# Design review: a minibinder against Imm1

The target was immunity protein Imm1 from Pseudonocardiaceae, possibly a single domain of it.

Target sequence: MAQGLKVYYDAGHADDPVVVTTPQQVRELLATVRDKHPAGNAVLLTIVHAEDPWSSELNAGLDGDVGVLHYSGEDHPDGAYSHSRMPSNSEPVIYYYVTADTEFPPDSEVTAADVEDAVVAYLATNQRPETVPWQTGHRPPQGPE

Starting binder sequence: RHYSMTLRNAAKVEDPTVQELYDKFEALVEEAEEGGEEAEERMKETLDELRKAYIAYLAAQAQ

Co-folded model of the target and the binder:
Amino acid sequence: MAQGLKVYYDAGHADDPVVVTTPQQVRELLATVRDKHPAGNAVLLTIVHAEDPWSSELNAGLDGDVGVLHYSGEDHPDGAYSHSRMPSNSEPVIYYYVTADTEFPPDSEVTAADVEDAVVAYLATNQRPETVPWQTGHRPPQGPE
Amino acid sequence: RHYSMTLRNAAKVEDPTVQELYDKFEALVEEAEEGGEEAEERMKETLDELRKAYIAYLAAQAQ
């Protein structure tokens, strides 16, 4: 069931997110993002299904040839980060959503190709992508006090 | 329901518009879970507005 995605990663996207509807459009969009954000300029994207933007959310980061993922949805309500192969970074890695530094676990980085494949799978399924390993044990936010 | 990065980040923001939308969204989720028919549509609209308001807040921080 291929559906459209809304993609947010820039200030202008608040009222005008990028819409992609095919695997080719996903790959072309992510290639464009990688070209604009070379290694050292790590960018985070928020991705939801256009016709069902509340059932799940995929967050995809890109930093040159590597990236990160976070997913939450009705199938995985606590949320999870991607899980990299060993060895891992010793410190959290930072990806920027618009201007917000966003921390990802030290062992969460995967290849940029893995990120692209995960977004394509998410387009097709509206479920957590099965194309990468996922970490367990991260707690959901407690909310403001 | 799920704990998205949008909701986790919005919960931490000290901006009145984002706070109001976050609180409204949470109330609507509870109402929809209790069988409120209108609440689901309002919940969808509120989440969309929350995503917009959060980006707008971040863009303002960059000035």

All structures and effects on binding described here were predicted by computation, and none was measured in a laboratory.

## 1. Y22F+K44E+Y54W

Computed binding went down with Y22F+K44E+Y54W relative to the starting design, which remained the reference, meaning the best design so far. On binder helix 3, position 44 lay against target W54 despite its reversed charge, and position 54 met target Y97 with either ring. Position 22, on helix 2, had no stable target contact before or after. These unchanged contacts did not explain the decline.

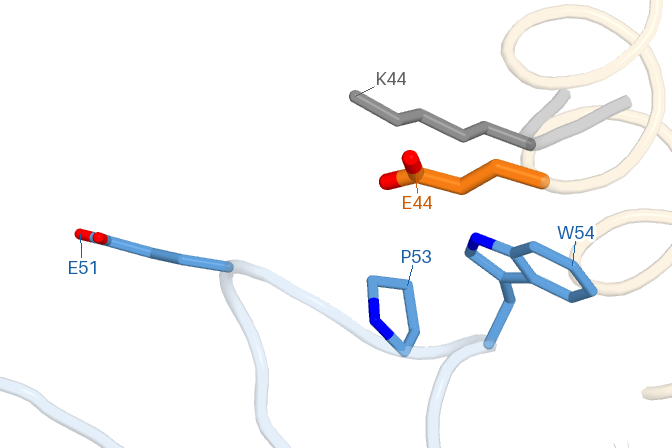
K44E near target E51, P53 and W54, with the old side chain in gray, the new one in orange and target residues in blue. In every panel, a dashed line is a polar contact in that particular model; some don't hold up in repeat predictions, and the text doesn't count them.

## 2. Y3M+K52R+I55V

Y3M+K52R+I55V was expected to help, and this variant became the reference. On binder helix 3, K52 had only grazed target A14 and D15, whereas arginine rested against A14 and P17 and hydrogen-bonded to the D15 backbone, despite the nearby positive charge of target K6. The smaller V55 kept isoleucine's contacts with target Y8, A11, A14 and Y97. In the binder's opening loop, M3 gave up a backbone hydrogen bond to target P77 and contact with P140.

Binder D48 also gained a salt bridge to target K6 and a hydrogen bond to Y8. The added polar contacts along helix 3 may have outweighed the losses in the loop, though no swap was tested alone.

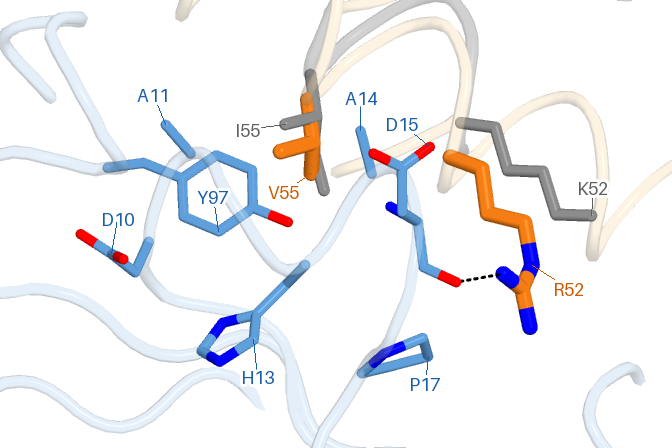
I55V and K52R beside target A11, A14, D15, P17 and Y97.

## 3. H2Y+Y54F

With H2Y+Y54F, computed binding went down. In the binder's opening loop, tyrosine spread farther over the target, reaching E74, but lacked histidine's hydrogen bond to target S72. Binder F54 stayed against target Y97, while binder R8 lost its bond to target H70. The S72 bond may have mattered more than extra surface, although removing the hydroxyl at binder position 54 could also have contributed.

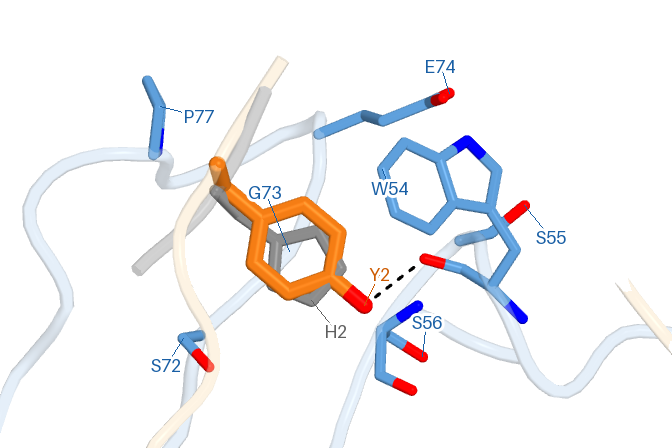
H2Y among target W54, S56, S72, E74 and P77.

## 4. R8V+L47F+V55F

The swaps R8V+L47F+V55F were expected to hurt. On binder helix 1, valine could not reproduce R8's hydrogen bond to target H70 and touched P140 instead. Binder F47 stayed on target W54, and F55 extended its reach to target Y9, D10, H13 and V98. Meanwhile, binder D48 and R52 lost their hydrogen bonds to target Y8 and D15, suggesting that the added bulk shifted helix 3.

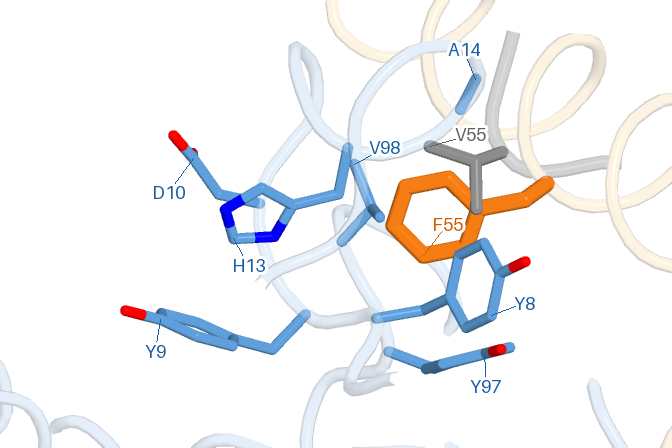
V55F with target Y8, Y9, D10, H13, A14, Y97 and V98.

## 5. D48E+Y54W

Computed binding fell with D48E+Y54W, both on binder helix 3. The longer E48 kept the salt bridge to target K6 but not the hydrogen bond to Y8, and tryptophan remained against target Y97. Binder R8 and R52 also lost hydrogen bonds, although the opening loop gained some. Y54W had appeared in variant 1 too, which cast suspicion on the larger ring without isolating it.

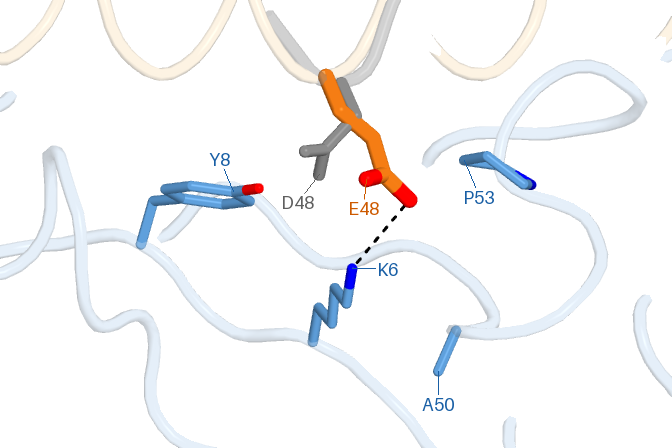
D48E near target K6, Y8, A50 and P53.

## 6. F25I+M43L+L58F

F25I+M43L+L58F was expected to hurt binding. On binder helix 2, I25 no longer reached target W54, while L43 on helix 3 preserved methionine's contact with that ring. Near the end of helix 3, F58 retained target V98, A100 and a backbone hydrogen bond to T99, but lost Y97. Thinner hydrophobic cover over either target aromatic was a plausible cause.

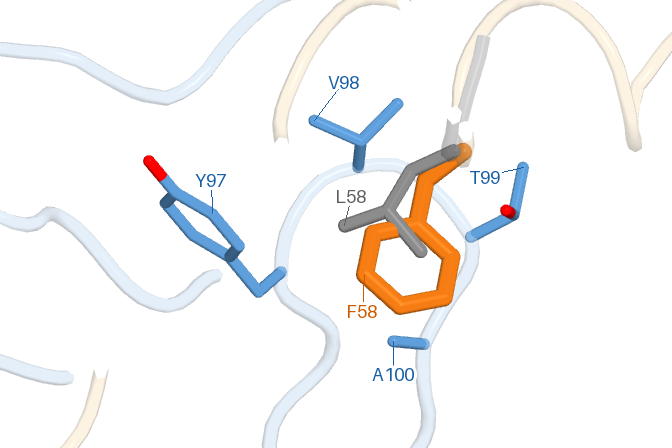
L58F beside target Y97, V98, T99 and A100.

## 7. R1I+V29L+L58Y

Computed binding went down sharply with R1I+V29L+L58Y. Binder position 1 made only glancing contact before and after, and position 29 on helix 2 made none that lasted. Binder Y58, like phenylalanine before it, lost target Y97, and binder R52 slipped off target P17. A flat ring may fit this patch less well than branched leucine, but the contacts did not account for the size of the drop.

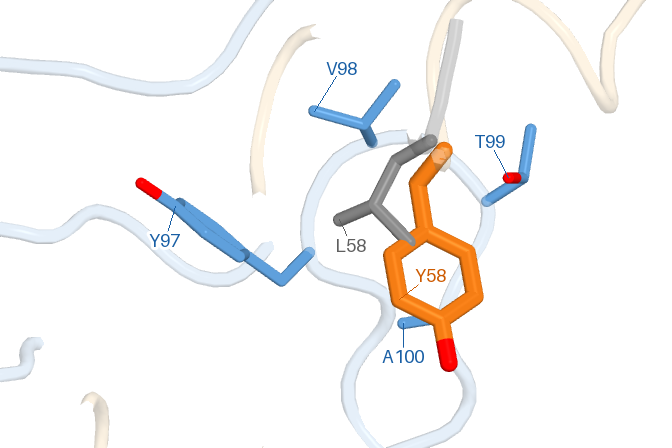
L58Y alongside target Y97, V98, T99 and A100.

## 8. H2N+R52Y

The pair H2N+R52Y was expected to hurt considerably. Binder N2 still hydrogen-bonded to target S72, but lost the bond to the W54 backbone and contact with S55, S56 and P77. Binder Y52 gained contact with target Y8 while giving up the D15 backbone bond, and binder D48 lost its bond to Y8. Keeping the S72 bond was evidently not enough to offset losing the histidine ring, the arginine or both.

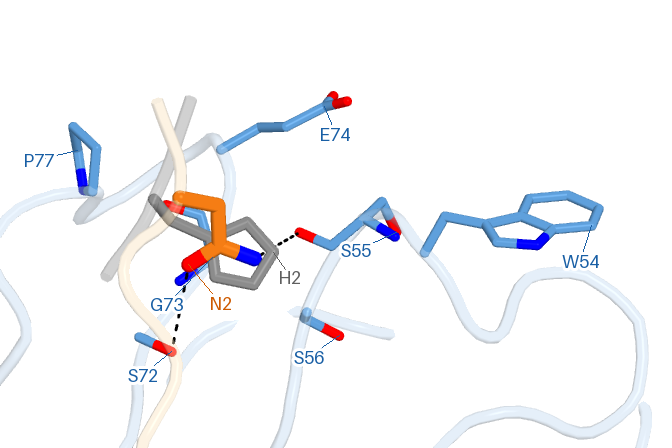
H2N among target W54, S55, S56, S72, G73 and P77.

## 9. H2Y+D48E+V55I

H2Y+D48E+V55I lowered computed binding. Binder Y2 again traded the hydrogen bond to target S72 for broader contact. Binder E48 kept the salt bridge to target K6 and touched P53 but lost Y8, while restoring isoleucine at 55 reached no new target residue. Binder M5 also lost its backbone bond to target E57. The missing hydrogen bonds offered a likely explanation, without singling out a swap.

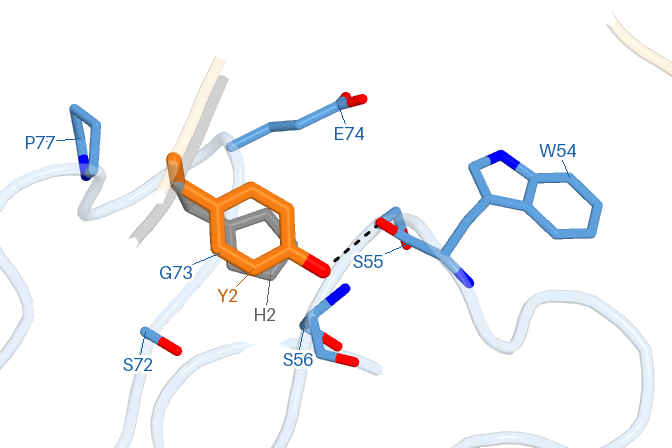
H2Y with target W54, S56, S72, G73, E74 and P77.

## 10. K44V+V55L

On binder helix 3, K44V+V55L was expected to hurt. V44 settled against target P53 and W54, which lysine had only brushed. Binder L55 lost target A11 and picked up H13 and V98. As in variant 4, binder D48 and R52 lost their hydrogen bonds to target Y8 and D15, consistent with a larger residue at 55 disturbing the seating of the helix.

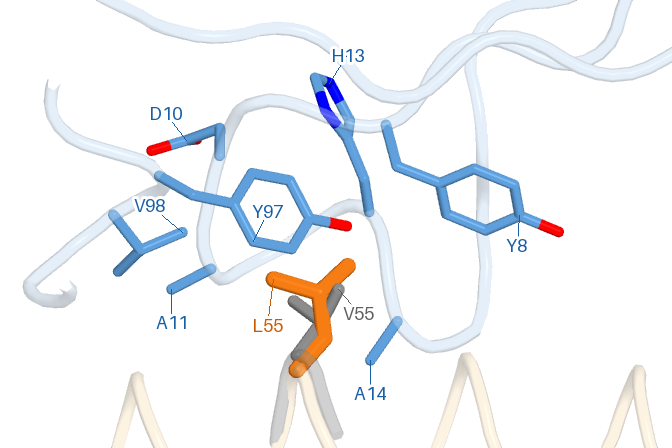
V55L near target Y8, A11, H13, A14, Y97 and V98.

## 11. R1Q+L47Y

Computed binding declined with R1Q+L47Y. The binder's first residue stayed at the fringe of the interface, and Y47 lay against target W54 as leucine had, with no partner seen for its hydroxyl on the target. The opening loop gained hydrogen bonds, while binder R8 and D48 lost theirs to target H70 and Y8. These mixed changes gave no clear cause.

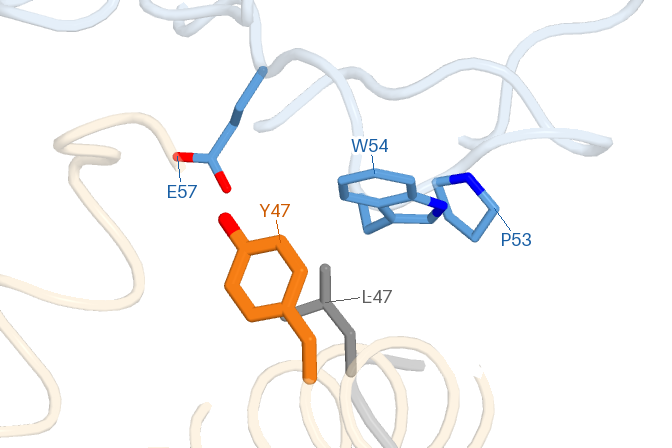
L47Y beside target P53, W54 and E57.

## 12. F25M+L58I

F25M+L58I left computed binding about level, so neither swap was carried forward. Binder M25 maintained contact with target W54. Binder I58 kept all of leucine's contacts, including target Y97, and also leaned on T99. Unlike the rings tried at 58, another branched aliphatic side chain appeared to be tolerated, perhaps because it still met Y97.

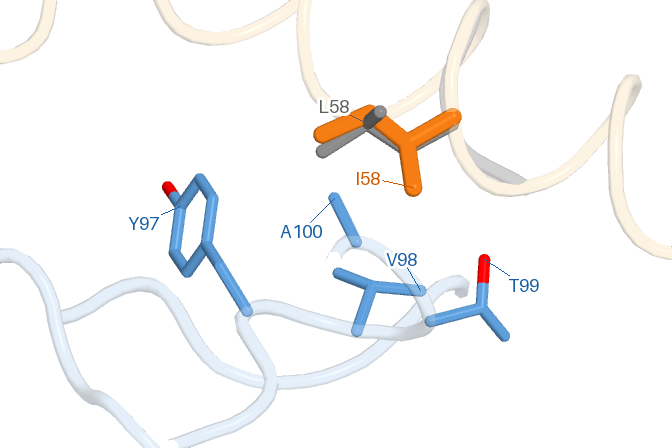
L58I with target Y97, V98, T99 and A100.

## 13. N9Q+D48E

Computed binding went up with N9Q+D48E, and both swaps joined Y3M+K52R+I55V in the reference. On binder helix 1, the longer Q9 just reached target T102, where asparagine had made no lasting contact. Binder E48 left target K6 and Y8 to lie against P53 and W54. Binder H2 gained a bond to the target S56 backbone, and binder K44 met target W54 as binder F25 and M43 left it.

D48E had also been part of variants 5 and 9, which fared worse. Either its effect depended on the accompanying swaps, or N9Q supplied the gain, and the contacts did not settle which.

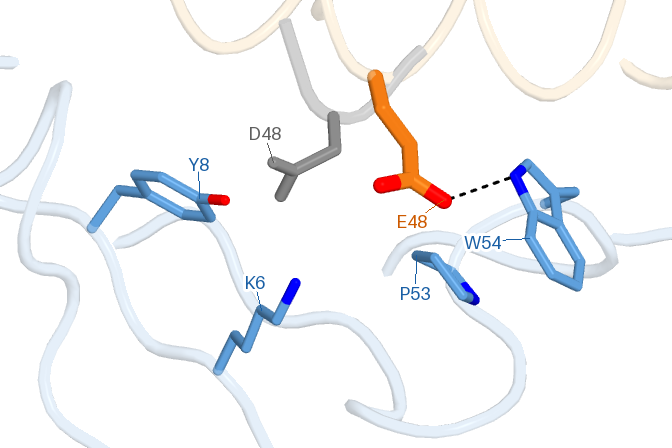
D48E among target K6, Y8, P53 and W54.

## 14. L47A+R51Q

Against the new reference, L47A+R51Q was expected to hurt greatly. On binder helix 3, alanine at 47 was too short to reach target W54. Binder R51 had formed a salt bridge to target E57 and a hydrogen bond to the P53 backbone; glutamine lost both, stayed against Y8 and bonded to Y97. Losing the hydrophobic contact, the polar link to E57 or both probably drove the fall.

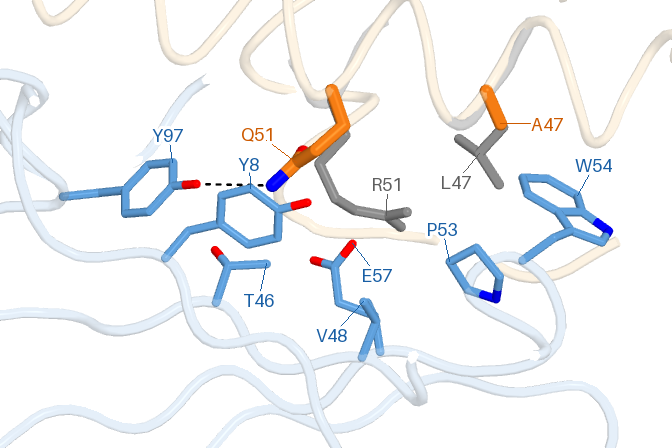
R51Q and L47A near target Y8, P53, W54, E57 and Y97.

## 15. H2L+E48P

With H2L+E48P, computed binding dropped. Leucine's nonpolar side chain could not make binder H2's hydrogen bonds to target S72 and the W54 and S56 backbone, and binder S4 also lost its bond to S72. Binder P48 kept target P53 but lost W54. Proline lacks a backbone amide hydrogen and may have strained helix 3, so either swap could have been costly.

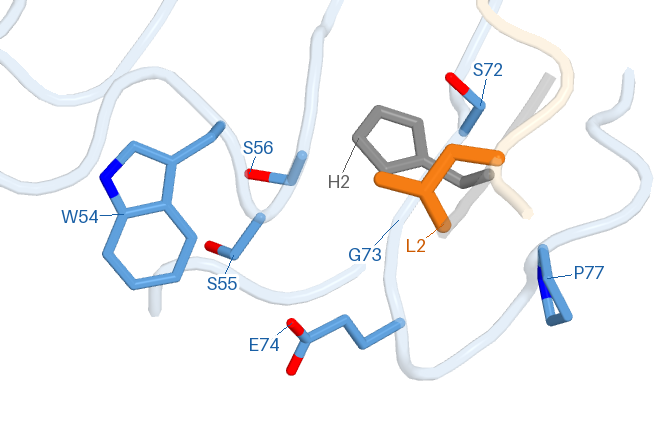
H2L beside target W54, S55, S56, S72, G73 and P77.

## 16. R51F+L58Y

R51F+L58Y sent computed binding far down. Binder F51 stayed against target Y8 but had no polar group for E57 or the P53 backbone. Binder Y58 lost target Y97 and V98, retaining A100 and the backbone bond to T99. Because L58Y had also accompanied the steep fall in variant 7, this result could not show whether a ring at 51 was itself harmful.

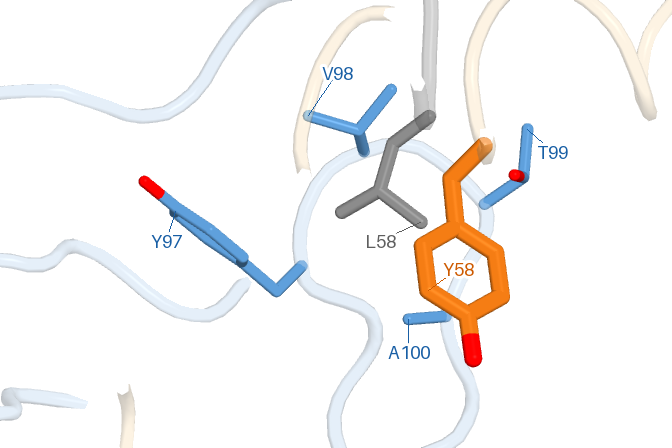
L58Y near target Y97, V98, T99 and A100.

## 17. T6H+R8F

T6H+R8F, both on binder helix 1, was expected to hurt. H6 kept the backbone hydrogen bond to target E57 but lost the one made by threonine's hydroxyl. Binder F8, like valine earlier, exchanged the bond to target H70 for contact with P140. Rings seemed poor substitutes for these polar links to the target's strands, though their separate costs were unknown.

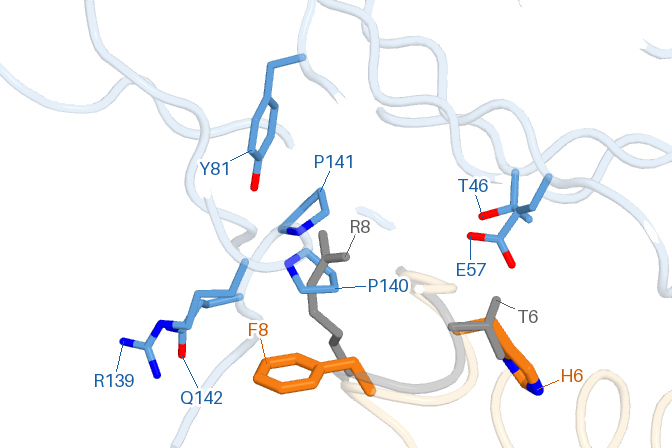
R8F and T6H with target T46, E57, Y81 and P140.

## 18. H2Y+M3F

Computed binding went down with H2Y+M3F in the binder's opening loop. F3 made the same backbone bond to target P77 as methionine, and its ring added no contact. Binder Y2 once more covered extra surface without hydrogen-bonding to target S72, and binder S4 lost its bond there too. H2Y had now fared worse with three different sets of partners, making it the likelier cause.

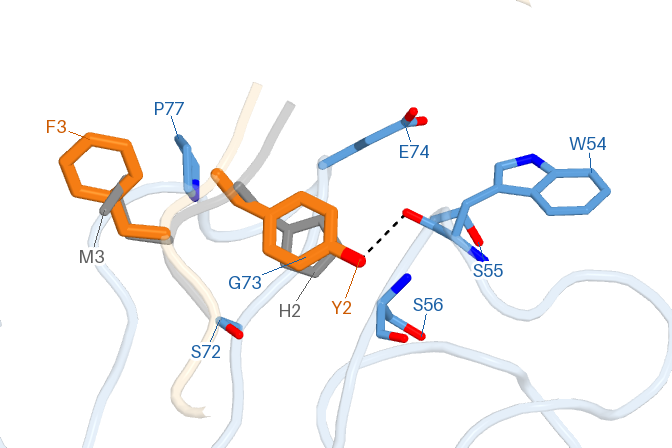
H2Y and M3F among target W54, S56, S72, E74 and P77.

## 19. D23N+R51Y

D23N+R51Y was expected to help, and both swaps entered the reference. Binder position 23, on helix 2, had no stable target contact in either form. Binder Y51 gave up the bond to the target P53 backbone, replaced the E57 salt bridge with a hydrogen bond, and lay across T46 and V48 as well as Y8. Binder S4 also gained a hydrogen bond to target E57.

Tyrosine plausibly suited the site by covering the strand surface while keeping the link to E57 that glutamine and phenylalanine had lacked. An indirect contribution from D23N could not be excluded.

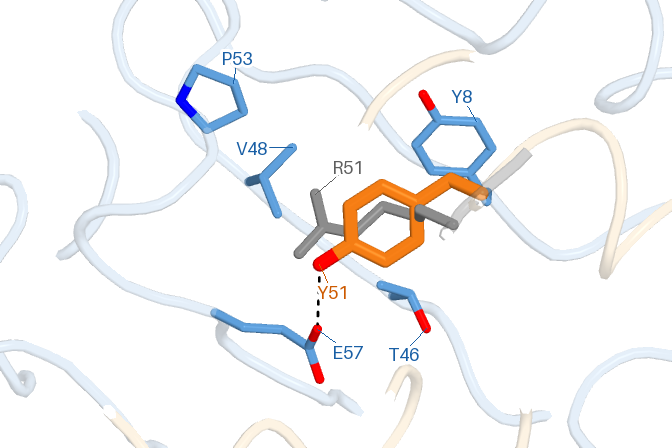
R51Y beside target Y8, T46, V48, P53 and E57.

## Final design

Variant 19 was the best overall, carrying Y3M+N9Q+D23N+D48E+R51Y+K52R+I55V. Its computed binding was far above that of the starting design, and its interface was predicted with confidence.

Final binder sequence: RHMSMTLRQAAKVEDPTVQELYNKFEALVEEAEEGGEEAEERMKETLEELYRAYVAYLAAQAQ

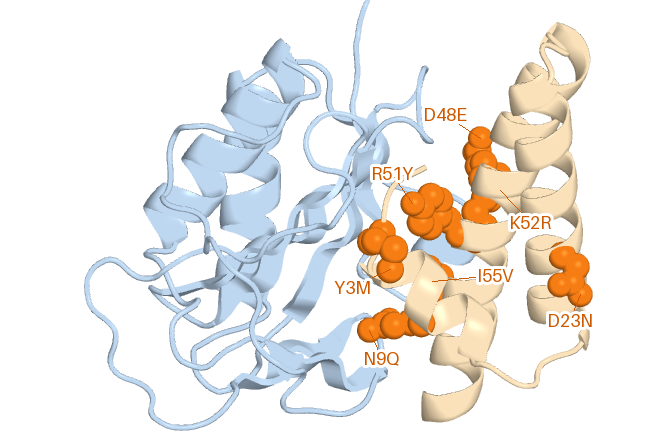
The whole final complex, with the target in pale blue, the binder in pale orange and side chains that differ from the start as orange spheres.

## What this target wants from a binder

The predictions favored a binder anchored by hydrogen bonds from its opening loop and helix 1, with closely fitted side chains along helix 3. Every variant combined swaps, so preferences at single positions remained inferences.

At binder position 2, the favored residue was histidine, which offered both a compact ring and hydrogen bonds to target S72 and the W54 backbone. Binder M5, never varied, lay among target N59, H70, Y81, T102 and F104. Next to it, the small, polar T6 bonded to target T46, E57 and N59 in the final model, and binder Q9 bonded to target T102.

On helix 3, the predictions favored leucine at 47 against target W54, tyrosine at 51 spanning target Y8 and E57, and arginine at 52 reaching the target D15 backbone. They also favored tyrosine at 54 against target Y97, compact valine at 55 beside target A11 and A14, and leucine or isoleucine at 58 along target Y97 to A100. Binder E48 paired with target K6 in the final model, although the evidence for glutamate over aspartate was mixed.

The swaps to avoid, judging by computed binding, were replacements of binder H2, T6, R8, L47 or Y54, larger residues at 55, rings at 58, proline within helix 3, and side chains at 51 that did not bond to target E57. Extra contact surface was generally a poor trade for established hydrogen bonds.